Stepwise Replacements in a Nanobody Directed at a Bacterial Gamma-glutamylcyclotransferase

The target was a gamma-glutamylcyclotransferase from a Planctomycetota bacterium, possibly a single domain of the full protein. Enzymes of this family release 5-oxoproline from gamma-glutamyl compounds.

Target sequence: MNKAGEVGIFVYGTLKKNQLRGSLWPKSPIALGPAITLGELWDLGSYPGLHPGSDWVLGELWIFPPNDIEETFRVLDEIEEYDPKKDRGLYLRRQIDVRGVDAQDRLGPIQKAFTYLMPQVAQKHRIRRIEPWKKLRWTSEDVQMDALVACWPDDGSFVPRDASEEDS

The binder was a nanobody of 118 residues, numbered sequentially along the chain rather than by an antibody scheme.

Starting binder sequence: QVQLVEYGGGSVQAGGYLRLSCVASGSLSRFEALGWYRQAPGKERELVASILASGYKNYADSVKGRFTISRDNAKNTVYLQMNSLKPEDTAVYYCAALSRVERDTAYWGQGTQVTVSS

Structure prediction before any mutation:
Amino acid sequence: MNKAGEVGIFVYGTLKKNQLRGSLWPKSPIALGPAITLGELWDLGSYPGLHPGSDWVLGELWIFPPNDIEETFRVLDEIEEYDPKKDRGLYLRRQIDVRGVDAQDRLGPIQKAFTYLMPQVAQKHRIRRIEPWKKLRWTSEDVQMDALVACWPDDGSFVPRDASEEDS
Amino acid sequence: QVQLVEYGGGSVQAGGYLRLSCVASGSLSRFEALGWYRQAPGKERELVASILASGYKNYADSVKGRFTISRDNAKNTVYLQMNSLKPEDTAVYYCAALSRVERDTAYWGQGTQVTVSS
Repeated sequence: MNKAGEVGIFVYGTLKKNQLRGSLWPKSPIALGPAITLGELWDLGSYPGLHPGSDWVLGELWIFPPNDIEETFRVLDEIEEYDPKKDRGLYLRRQIDVRGVDAQDRLGPIQKAFTYLMPQVAQKHRIRRIEPWKKLRWTSEDVQMDALVACWPDDGSFVPRDASEEDS
Repeated sequence: QVQLVEYGGGSVQAGGYLRLSCVASGSLSRFEALGWYRQAPGKERELVASILASGYKNYADSVKGRFTISRDNAKNTVYLQMNSLKPEDTAVYYCAALSRVERDTAYWGQGTQVTVSS
């Protein structure tokens, strides 16, 4: 948990800094960087959905001071079509465990962050699980680790990868 | 499928004002966000102002207090009132819209030139 009541928001799709909706945040974060969580990422066509699960999922952790969080949630809830009064909508705002990745590719401690989950997979569209496909290397407690993570590509496209060594 | 057309660009002296209009080919209610972006020569396109379906307005720090975004749903038009213009506001201004339905890509107008001379 961040000191001084700082609030983390984990995003994994079009709200990422360089993605389609990344310019819609009402406030600048005091910190922003890559982060991972456990979950299950789904391709919904033009944007992804995050479902609870056991895959490593790569996204961004945006950190805000407490004074900025009410306005930030108001805007993000509208974008994600979440009604906080009734706790329902297209996405649901929830707290999850995340770990940041620092500039030296070191994996930070587990911390709570808010995110927008899609716990029920919509049945009306072409929906595909995004299997872990991206090789990442990071350091955890002085040990280098290689892992496959699921992520939404920076250009907004998904390119399935064969997990064979010719793609690595 | 959606067309956006910008109007109101032109040349003005520093300290002056301009009002940009963006007319959409359909109802604005289909969009989750509408906005104005600008691109100066040699620079990346940047957000100037946006307005959400709820009416929530957001502005770049460089234009706060000087620019106002608004919309007229009856006319399918988004406006940018630009006051106290500075030479650094010189850019091509683009209208943009994000769909509420199906979460498609952004729609962009062709752009309108704004030039502010000192």

The site on the target combined a helical face (E71, R74, V75, E78, I79) with a neighbouring loop (L20, R21, S23, L24, W25, P26, K27). It therefore offered acidic, basic and greasy surface close together. In the starting model, binder E32 in CDR1 formed a salt bridge with target R21, and A33 lay against L24. In CDR2, A53 and S54 hydrogen-bonded to E78, Y56 covered P26, E71 and V75, and N58 reached the backbone of W25. In CDR3, L98 touched L20, while R103 paired with E81. Both the structures and the outcomes below were computed, not measured: each variant was judged on its modelled complex and on how convincing the modelled interface appeared. The reference was the best design so far, at first the starting binder.

1. Flagging S50N/R103Q — by prediction, probably much looser than the reference. S50 in CDR2 had made only slight contact with target L24. R103 in CDR3 had been busier, with a salt bridge to E81 and a hydrogen bond to the backbone of I79, although it also sat near the like-charged R21. The variant gave no reliable placement, so its own contacts could not be read. Glutamine is uncharged and could not have kept the salt bridge, which may have contributed, but the two replacements were not separated. The reference stayed as it was.

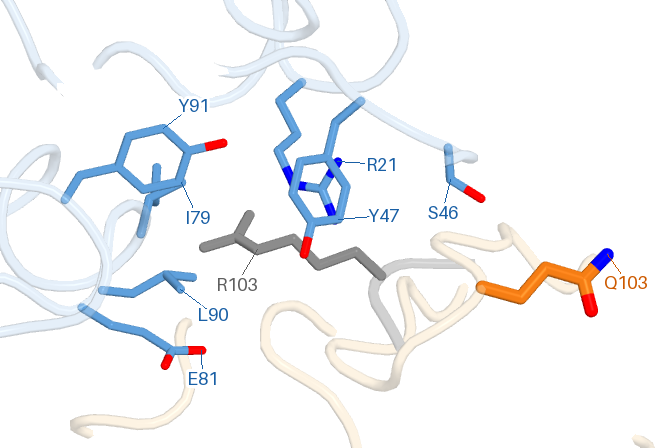
Close-up of R103Q laid onto the earlier design's pose, with the old side chain in gray, the new one in orange and target residues R21, S46, Y47, I79, E81, L90 and Y91 in blue. Here and below, any dashes link polar atoms that lie close in one sampled model; the text goes by what most predictions agree on, which may be fewer bonds.

2. Honestly, the E32Q mutant looked like an improvement, as far as the model could tell. The CDR1 glutamate had held target R21 through a salt bridge. The glutamine hydrogen-bonded to R21 instead, and also to the backbone of I79, while resting against that residue; nearby, binder L98 now touched L24. A neutral side chain probably suited this spot because the target's own acids, E78 and E81, lie close by. E32Q was carried forward as the new reference.

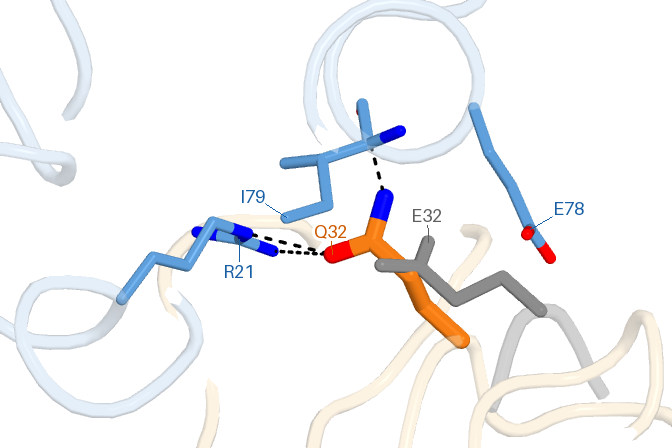
Close-up of E32Q, with target residues R21, E78 and I79.

3. Upon A53E/S54K, the complex with the target was predicted to form less readily. These neighbours in CDR2 both faced E78. Their backbone hydrogen bonds to that residue survived, but the one from the serine side chain gave way to simple contact by the lysine. Placing a glutamate beside E78 probably introduced repulsion, and the lysine showed no salt bridge that might have offset it. The loss cannot be assigned to either replacement alone. Neither was kept.

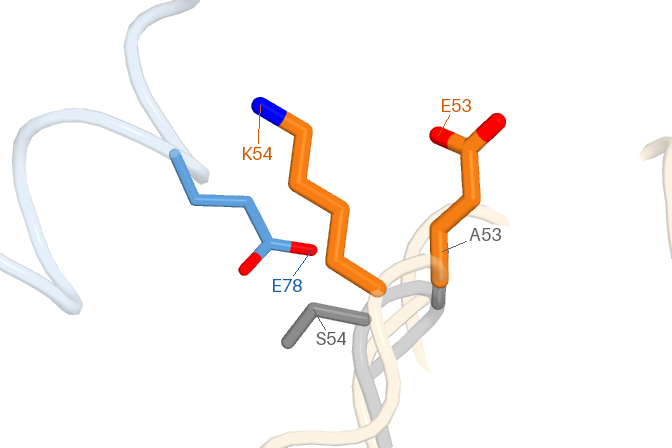
Close-up of A53E and S54K, with target residue E78.

4. One would expect the A33Y/A106L variant, compared with the reference, to bind the target more tightly. Y33 in CDR1 still lay against L24, now with a much larger side chain, and L106 in CDR3 settled on L20, which the alanine had scarcely reached. The binder also shifted on the target: S54 gained a hydrogen bond to R74 and N58 moved against P26, while Q32 lost its contact with the side of I79. Greater nonpolar coverage of the two leucines is a likely reason, though the share of each replacement is unknown. Both entered the reference.

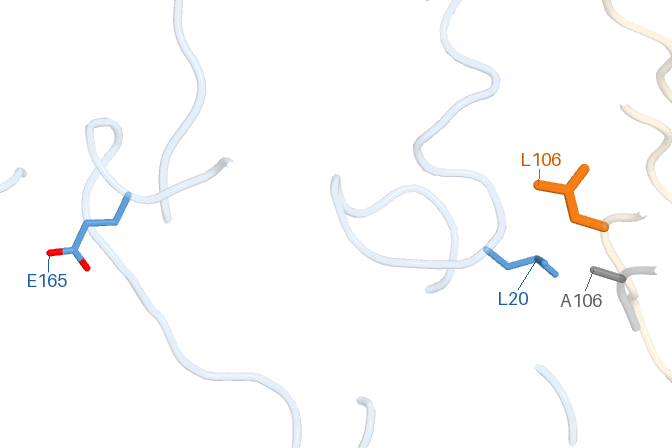
Close-up of A106L, with target residues L20 and E165.

5. D104W, compared with the reference, was predicted to reduce affinity for the target, and by a wide margin. D104, in CDR3, had formed a salt bridge with R21. The tryptophan lay across R21, S46 and Y47 instead, and binder L47 and N58 picked up contacts with P26 and E71. The added surface apparently did not make up for the lost negative charge opposite an arginine. The aspartate was retained.

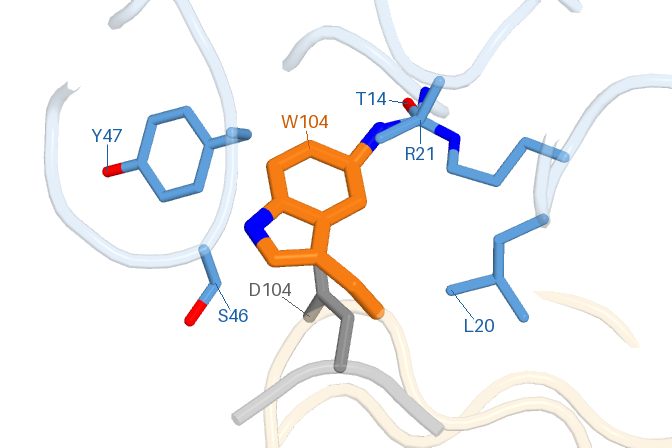
Close-up of D104W, with target residues T14, L20, R21, S46 and Y47.

6. Flagging Q32R — by prediction, probably far looser than the reference. The CDR1 glutamine had hydrogen-bonded to the backbone of I79. The arginine formed a salt bridge with E81 and lay along E78 and I79, so locally it looked well engaged. The binder shifted, however, and CDR2 lost the backbone hydrogen bonds of A53 and S54 to E78, along with the bond from S54 to R74. The new ion pair probably cost more elsewhere than it returned. Q32 remained in the reference.

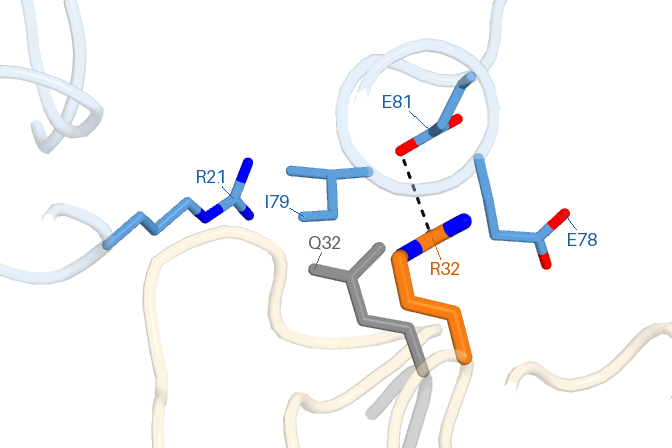
Close-up of Q32R, with target residues R21, E78, I79 and E81.

7. Honestly, the D104F/L106K mutant looked like a large step backward in the predictions. Both positions lie in CDR3. In the reference, D104 was paired with R21 and L106 rested on L20; the variant could not be placed with any confidence, so no new contacts can be described. The phenylalanine removed a charge that had matched R21, and the lysine put a charge where a greasy side chain had met a leucine. Either change could have done the harm. The reference was unchanged.

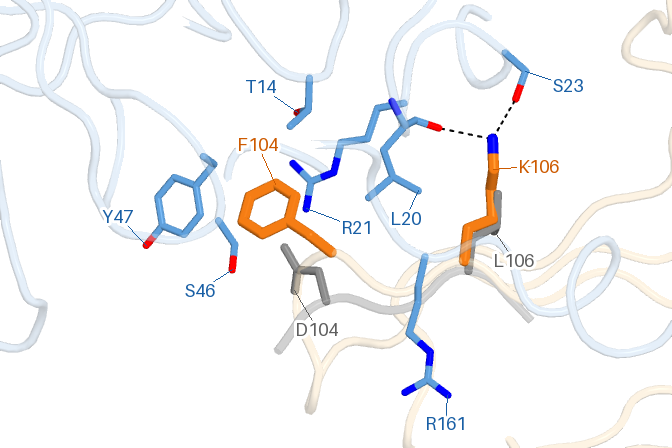
Close-up of D104F and L106K, with target residues T14, L20, R21, S23, S46, Y47 and R161.

8. Upon R103Y, the complex with the target was predicted to form much less readily. By this stage R103, in CDR3, made only slight contact with S46, having given up the salt bridge seen in the starting model. The tyrosine variant had no trustworthy placement. The contacts do not explain so large a loss. The arginine stayed.

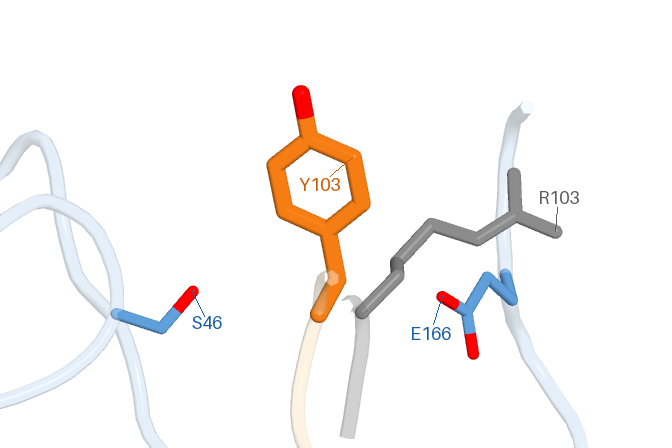
Close-up of R103Y, with target residues S46 and E166.

9. One would expect the Y56S variant, compared with the reference, to bind the target more weakly. Y56, in CDR2, had spread over R74 and V75 on the helix. The serine made little more than glancing contact with R74 and E78, and neighbouring S54 lost its hydrogen bond to R74; L47 touching P26 was the only gain. The lost aromatic surface probably accounts for the decline. Y56 was kept.

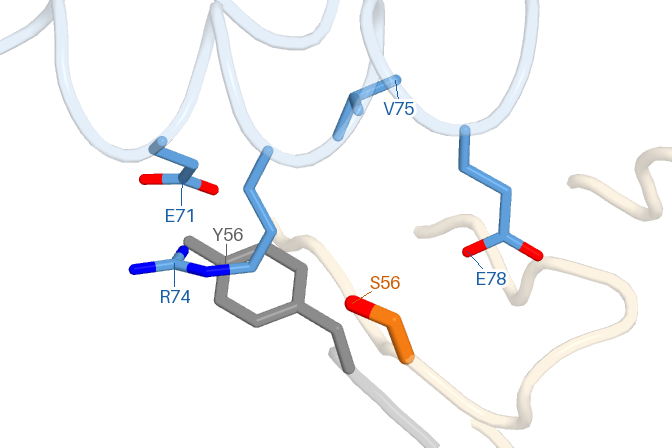
Close-up of Y56S, with target residues E71, R74, V75 and E78.

10. A53G/N58S, compared with the reference, was predicted to enhance affinity for the target. In CDR2, G53 preserved the backbone hydrogen bond to E78, as expected of a contact that needs no side chain. S58 exchanged the asparagine's contact with P26 for a hydrogen bond to E71, and Y56 now reached E71 as well. A small polar side chain facing a glutamate is a plausible source of the gain, but the glycine may have contributed. Both replacements joined the reference.

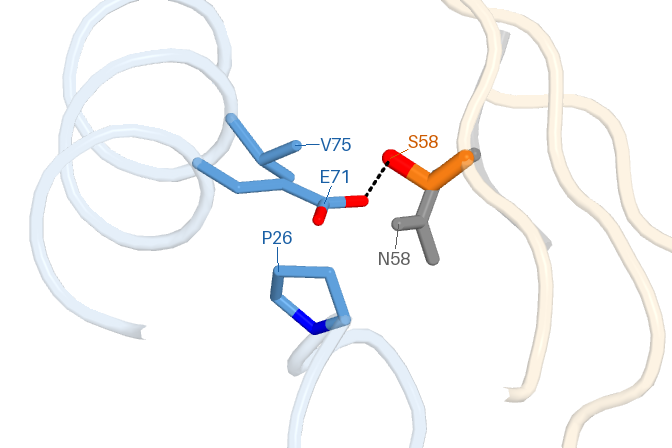
Close-up of N58S, with target residues P26, E71 and V75.

11. Flagging Y33L — by prediction, probably looser than the reference. The leucine still lay against L24, as the CDR1 tyrosine had, and L98 moved onto L24 too. Nonpolar contact alone was therefore not enough to hold the ranking. The leucine lacks the tyrosine's aromatic ring and hydroxyl, and one or both may matter here. The tyrosine was retained.

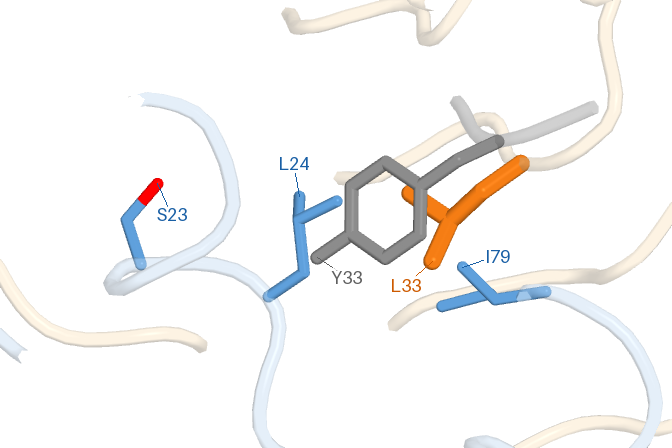
Close-up of Y33L, with target residues S23, L24 and I79.

12. Honestly, the Y56D/L106K mutant looked like a large step backward by prediction. D56 formed a salt bridge with R74, and K106 hydrogen-bonded to S23 and paired backbone to backbone with A163. Elsewhere, K64 bridged to E71 and W108 met D162. Against these gains, the broad cover that Y56 had given E71, R74 and V75 was gone, as was the hydrogen bond from S54 to R74. The new polar contacts probably did not repay the lost aromatic surface, though the two replacements cannot be separated. Neither was adopted.

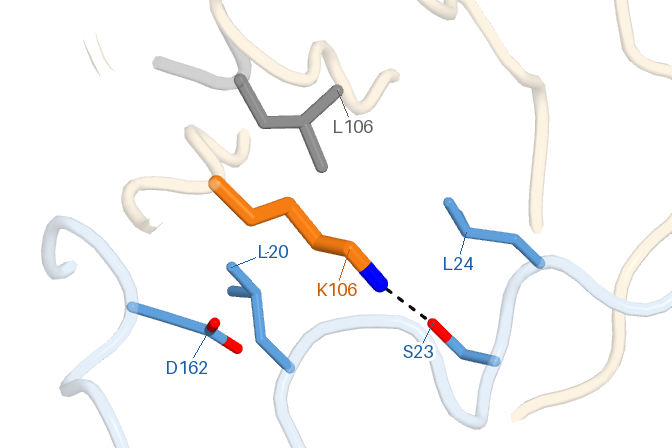
Close-up of L106K, with target residues L20, S23, L24 and D162.

13. Upon Y59S, the complex with the target was predicted to form about as readily. Y59, at the end of CDR2, had only grazed E71, and the serine did the same. With so little contact to lose, a neutral result is unsurprising. The replacement was not carried forward.

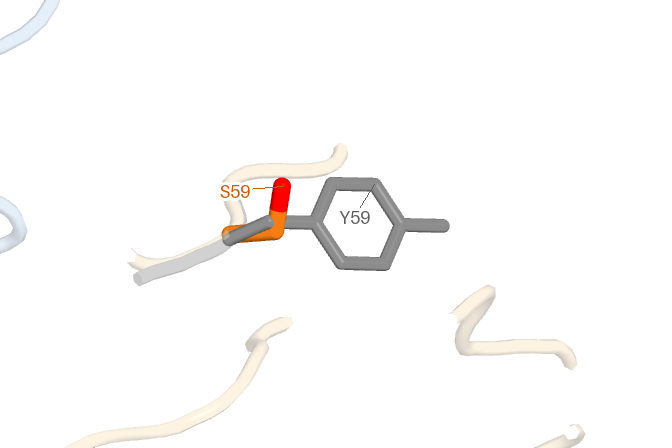
Close-up of Y59S, with no target residue near enough to be drawn.

14. One would expect the S58I variant, compared with the reference, to bind the target far more weakly. S58, in CDR2, had hydrogen-bonded to E71. The isoleucine turned to V75 instead, and Y56 lost its own contact with that valine. Q32 gained contact with I79, and D104 with Y47, without rescuing the variant. A greasy side chain cannot satisfy E71, which probably explains part of the loss. S58 stayed.

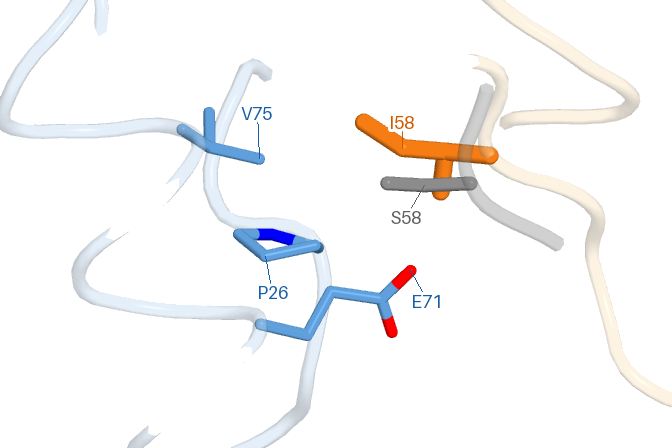
Close-up of S58I, with target residues P26, E71 and V75.

15. S54T, compared with the reference, was predicted to reduce affinity for the target. S54 had been a hub of CDR2, with side-chain hydrogen bonds to R74 and E78 and a backbone bond to E78. The threonine lost all three and scarcely met E78, while Y56 came away from V75. New bonds to E78 from Q32 and R100 did not compensate. Since threonine also carries a hydroxyl, its extra bulk is the likelier problem. The serine was kept.

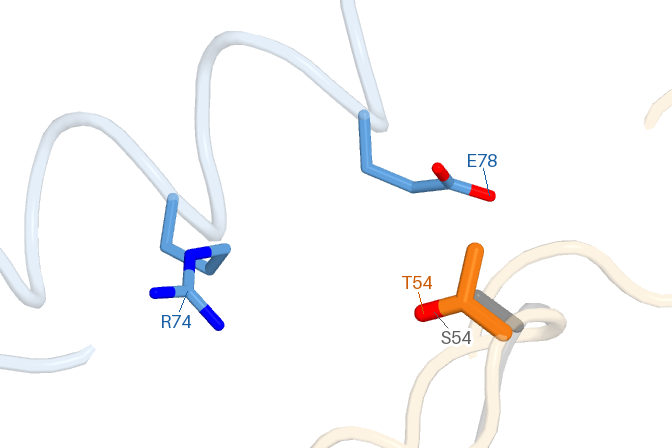
Close-up of S54T, with target residues R74 and E78.

16. Flagging Y33N — by prediction, probably much looser than the reference. The CDR1 tyrosine had covered L24; the asparagine variant had no dependable placement. A small, polar side chain is a poor match for a leucine, which may be why. The reference did not change.

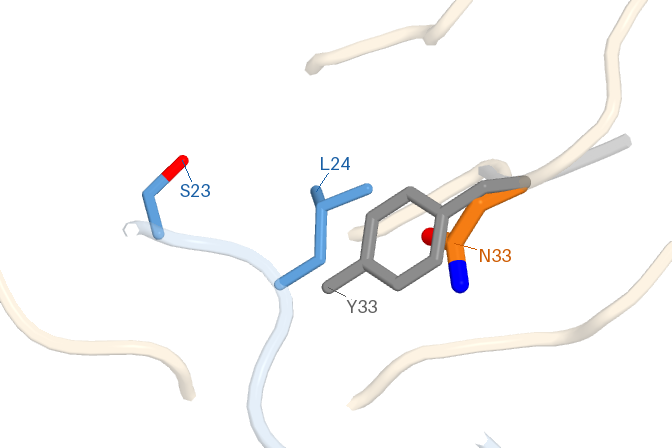
Close-up of Y33N laid onto the earlier design's pose, with target residues S23 and L24.

17. Honestly, the Y33R mutant looked like another large step backward, on the computed evidence. Again no placement could be trusted. Arginine has length, but it brings a charge to the greasy surface of L24, a probable disadvantage. Y33 remained.

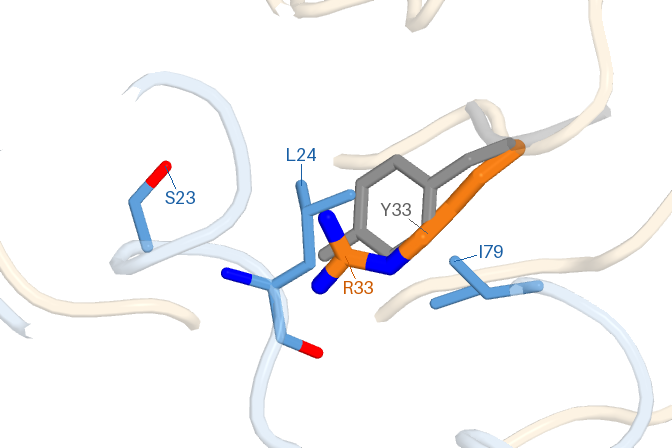
Close-up of Y33R laid onto the earlier design's pose, with target residues S23, L24 and I79.

18. Upon Y33Q/E102R, the complex with the target was predicted to form much less readily. Q33 made only slight contact with L24, V75 and I79. R102, in CDR3, replaced a glutamate that had no steady partner and came close to the like-charged R161. The binder shifted, and R103 found E80 and L90. Weaker cover of L24 and repulsion at R161 are both possible causes, and they were not separated. The reference stood.

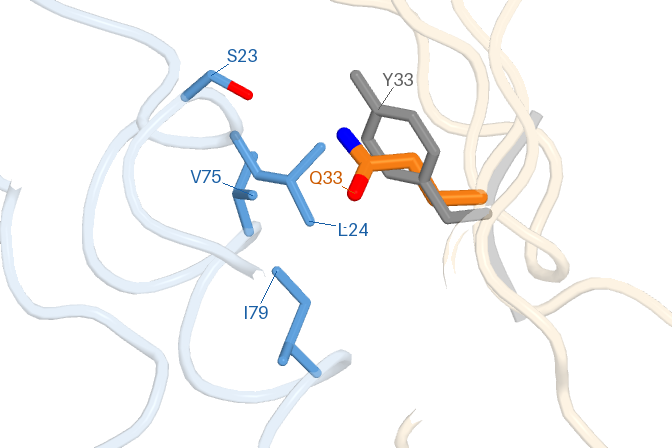
Close-up of Y33Q, with target residues S23, L24, V75 and I79.

The best design overall was thus the one reached with A53G/N58S. It carried E32Q, A33Y, A53G, N58S and A106L, and was predicted to be far better than the starting binder, with a confidently modelled interface.

Final binder sequence: QVQLVEYGGGSVQAGGYLRLSCVASGSLSRFQYLGWYRQAPGKERELVASILGSGYKSYADSVKGRFTISRDNAKNTVYLQMNSLKPEDTAVYYCAALSRVERDTLYWGQGTQVTVSS

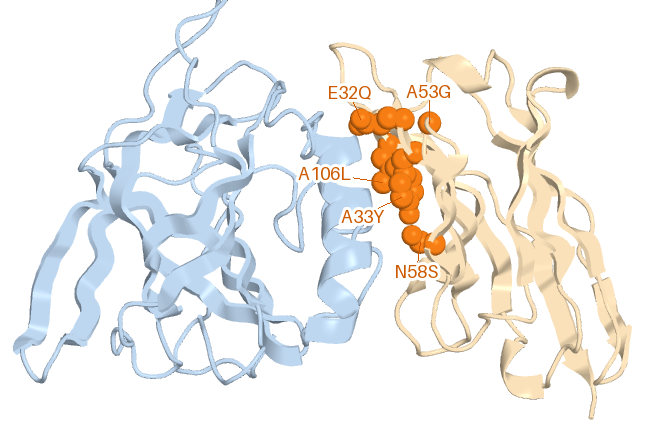
The whole final complex, with the target in pale blue, the binder in pale orange and the side chains that differ from the start shown as orange spheres.

The predictions favor a binder that meets this target mainly through CDR1 and CDR2. Position 32 wants a neutral side chain that can hydrogen-bond: glutamine ranked above both glutamate and arginine. Position 33 wants tyrosine over L24, since leucine fell short and asparagine and arginine fell much further; glutamine also failed, though alongside E102R.

In CDR2, position 54 wants serine, small enough to serve both R74 and E78, and position 56 wants the broad aromatic surface of tyrosine across the helix. Position 58 wants a small polar side chain facing E71, and isoleucine was strongly disfavored there. Glycine at 53 is compatible with the backbone bond to E78, but its own benefit was never isolated. Position 59 appears tolerant.

In CDR3, the predictions favor keeping D104 and R103, even though neither shows a steady contact in the final model; the reason for R103 is unclear. Leucine at 106 is favored more tentatively, because every change there came with another. What to avoid is charge over L24, added bulk at position 54, and a local salt bridge bought at the expense of the CDR2 contacts with the helix.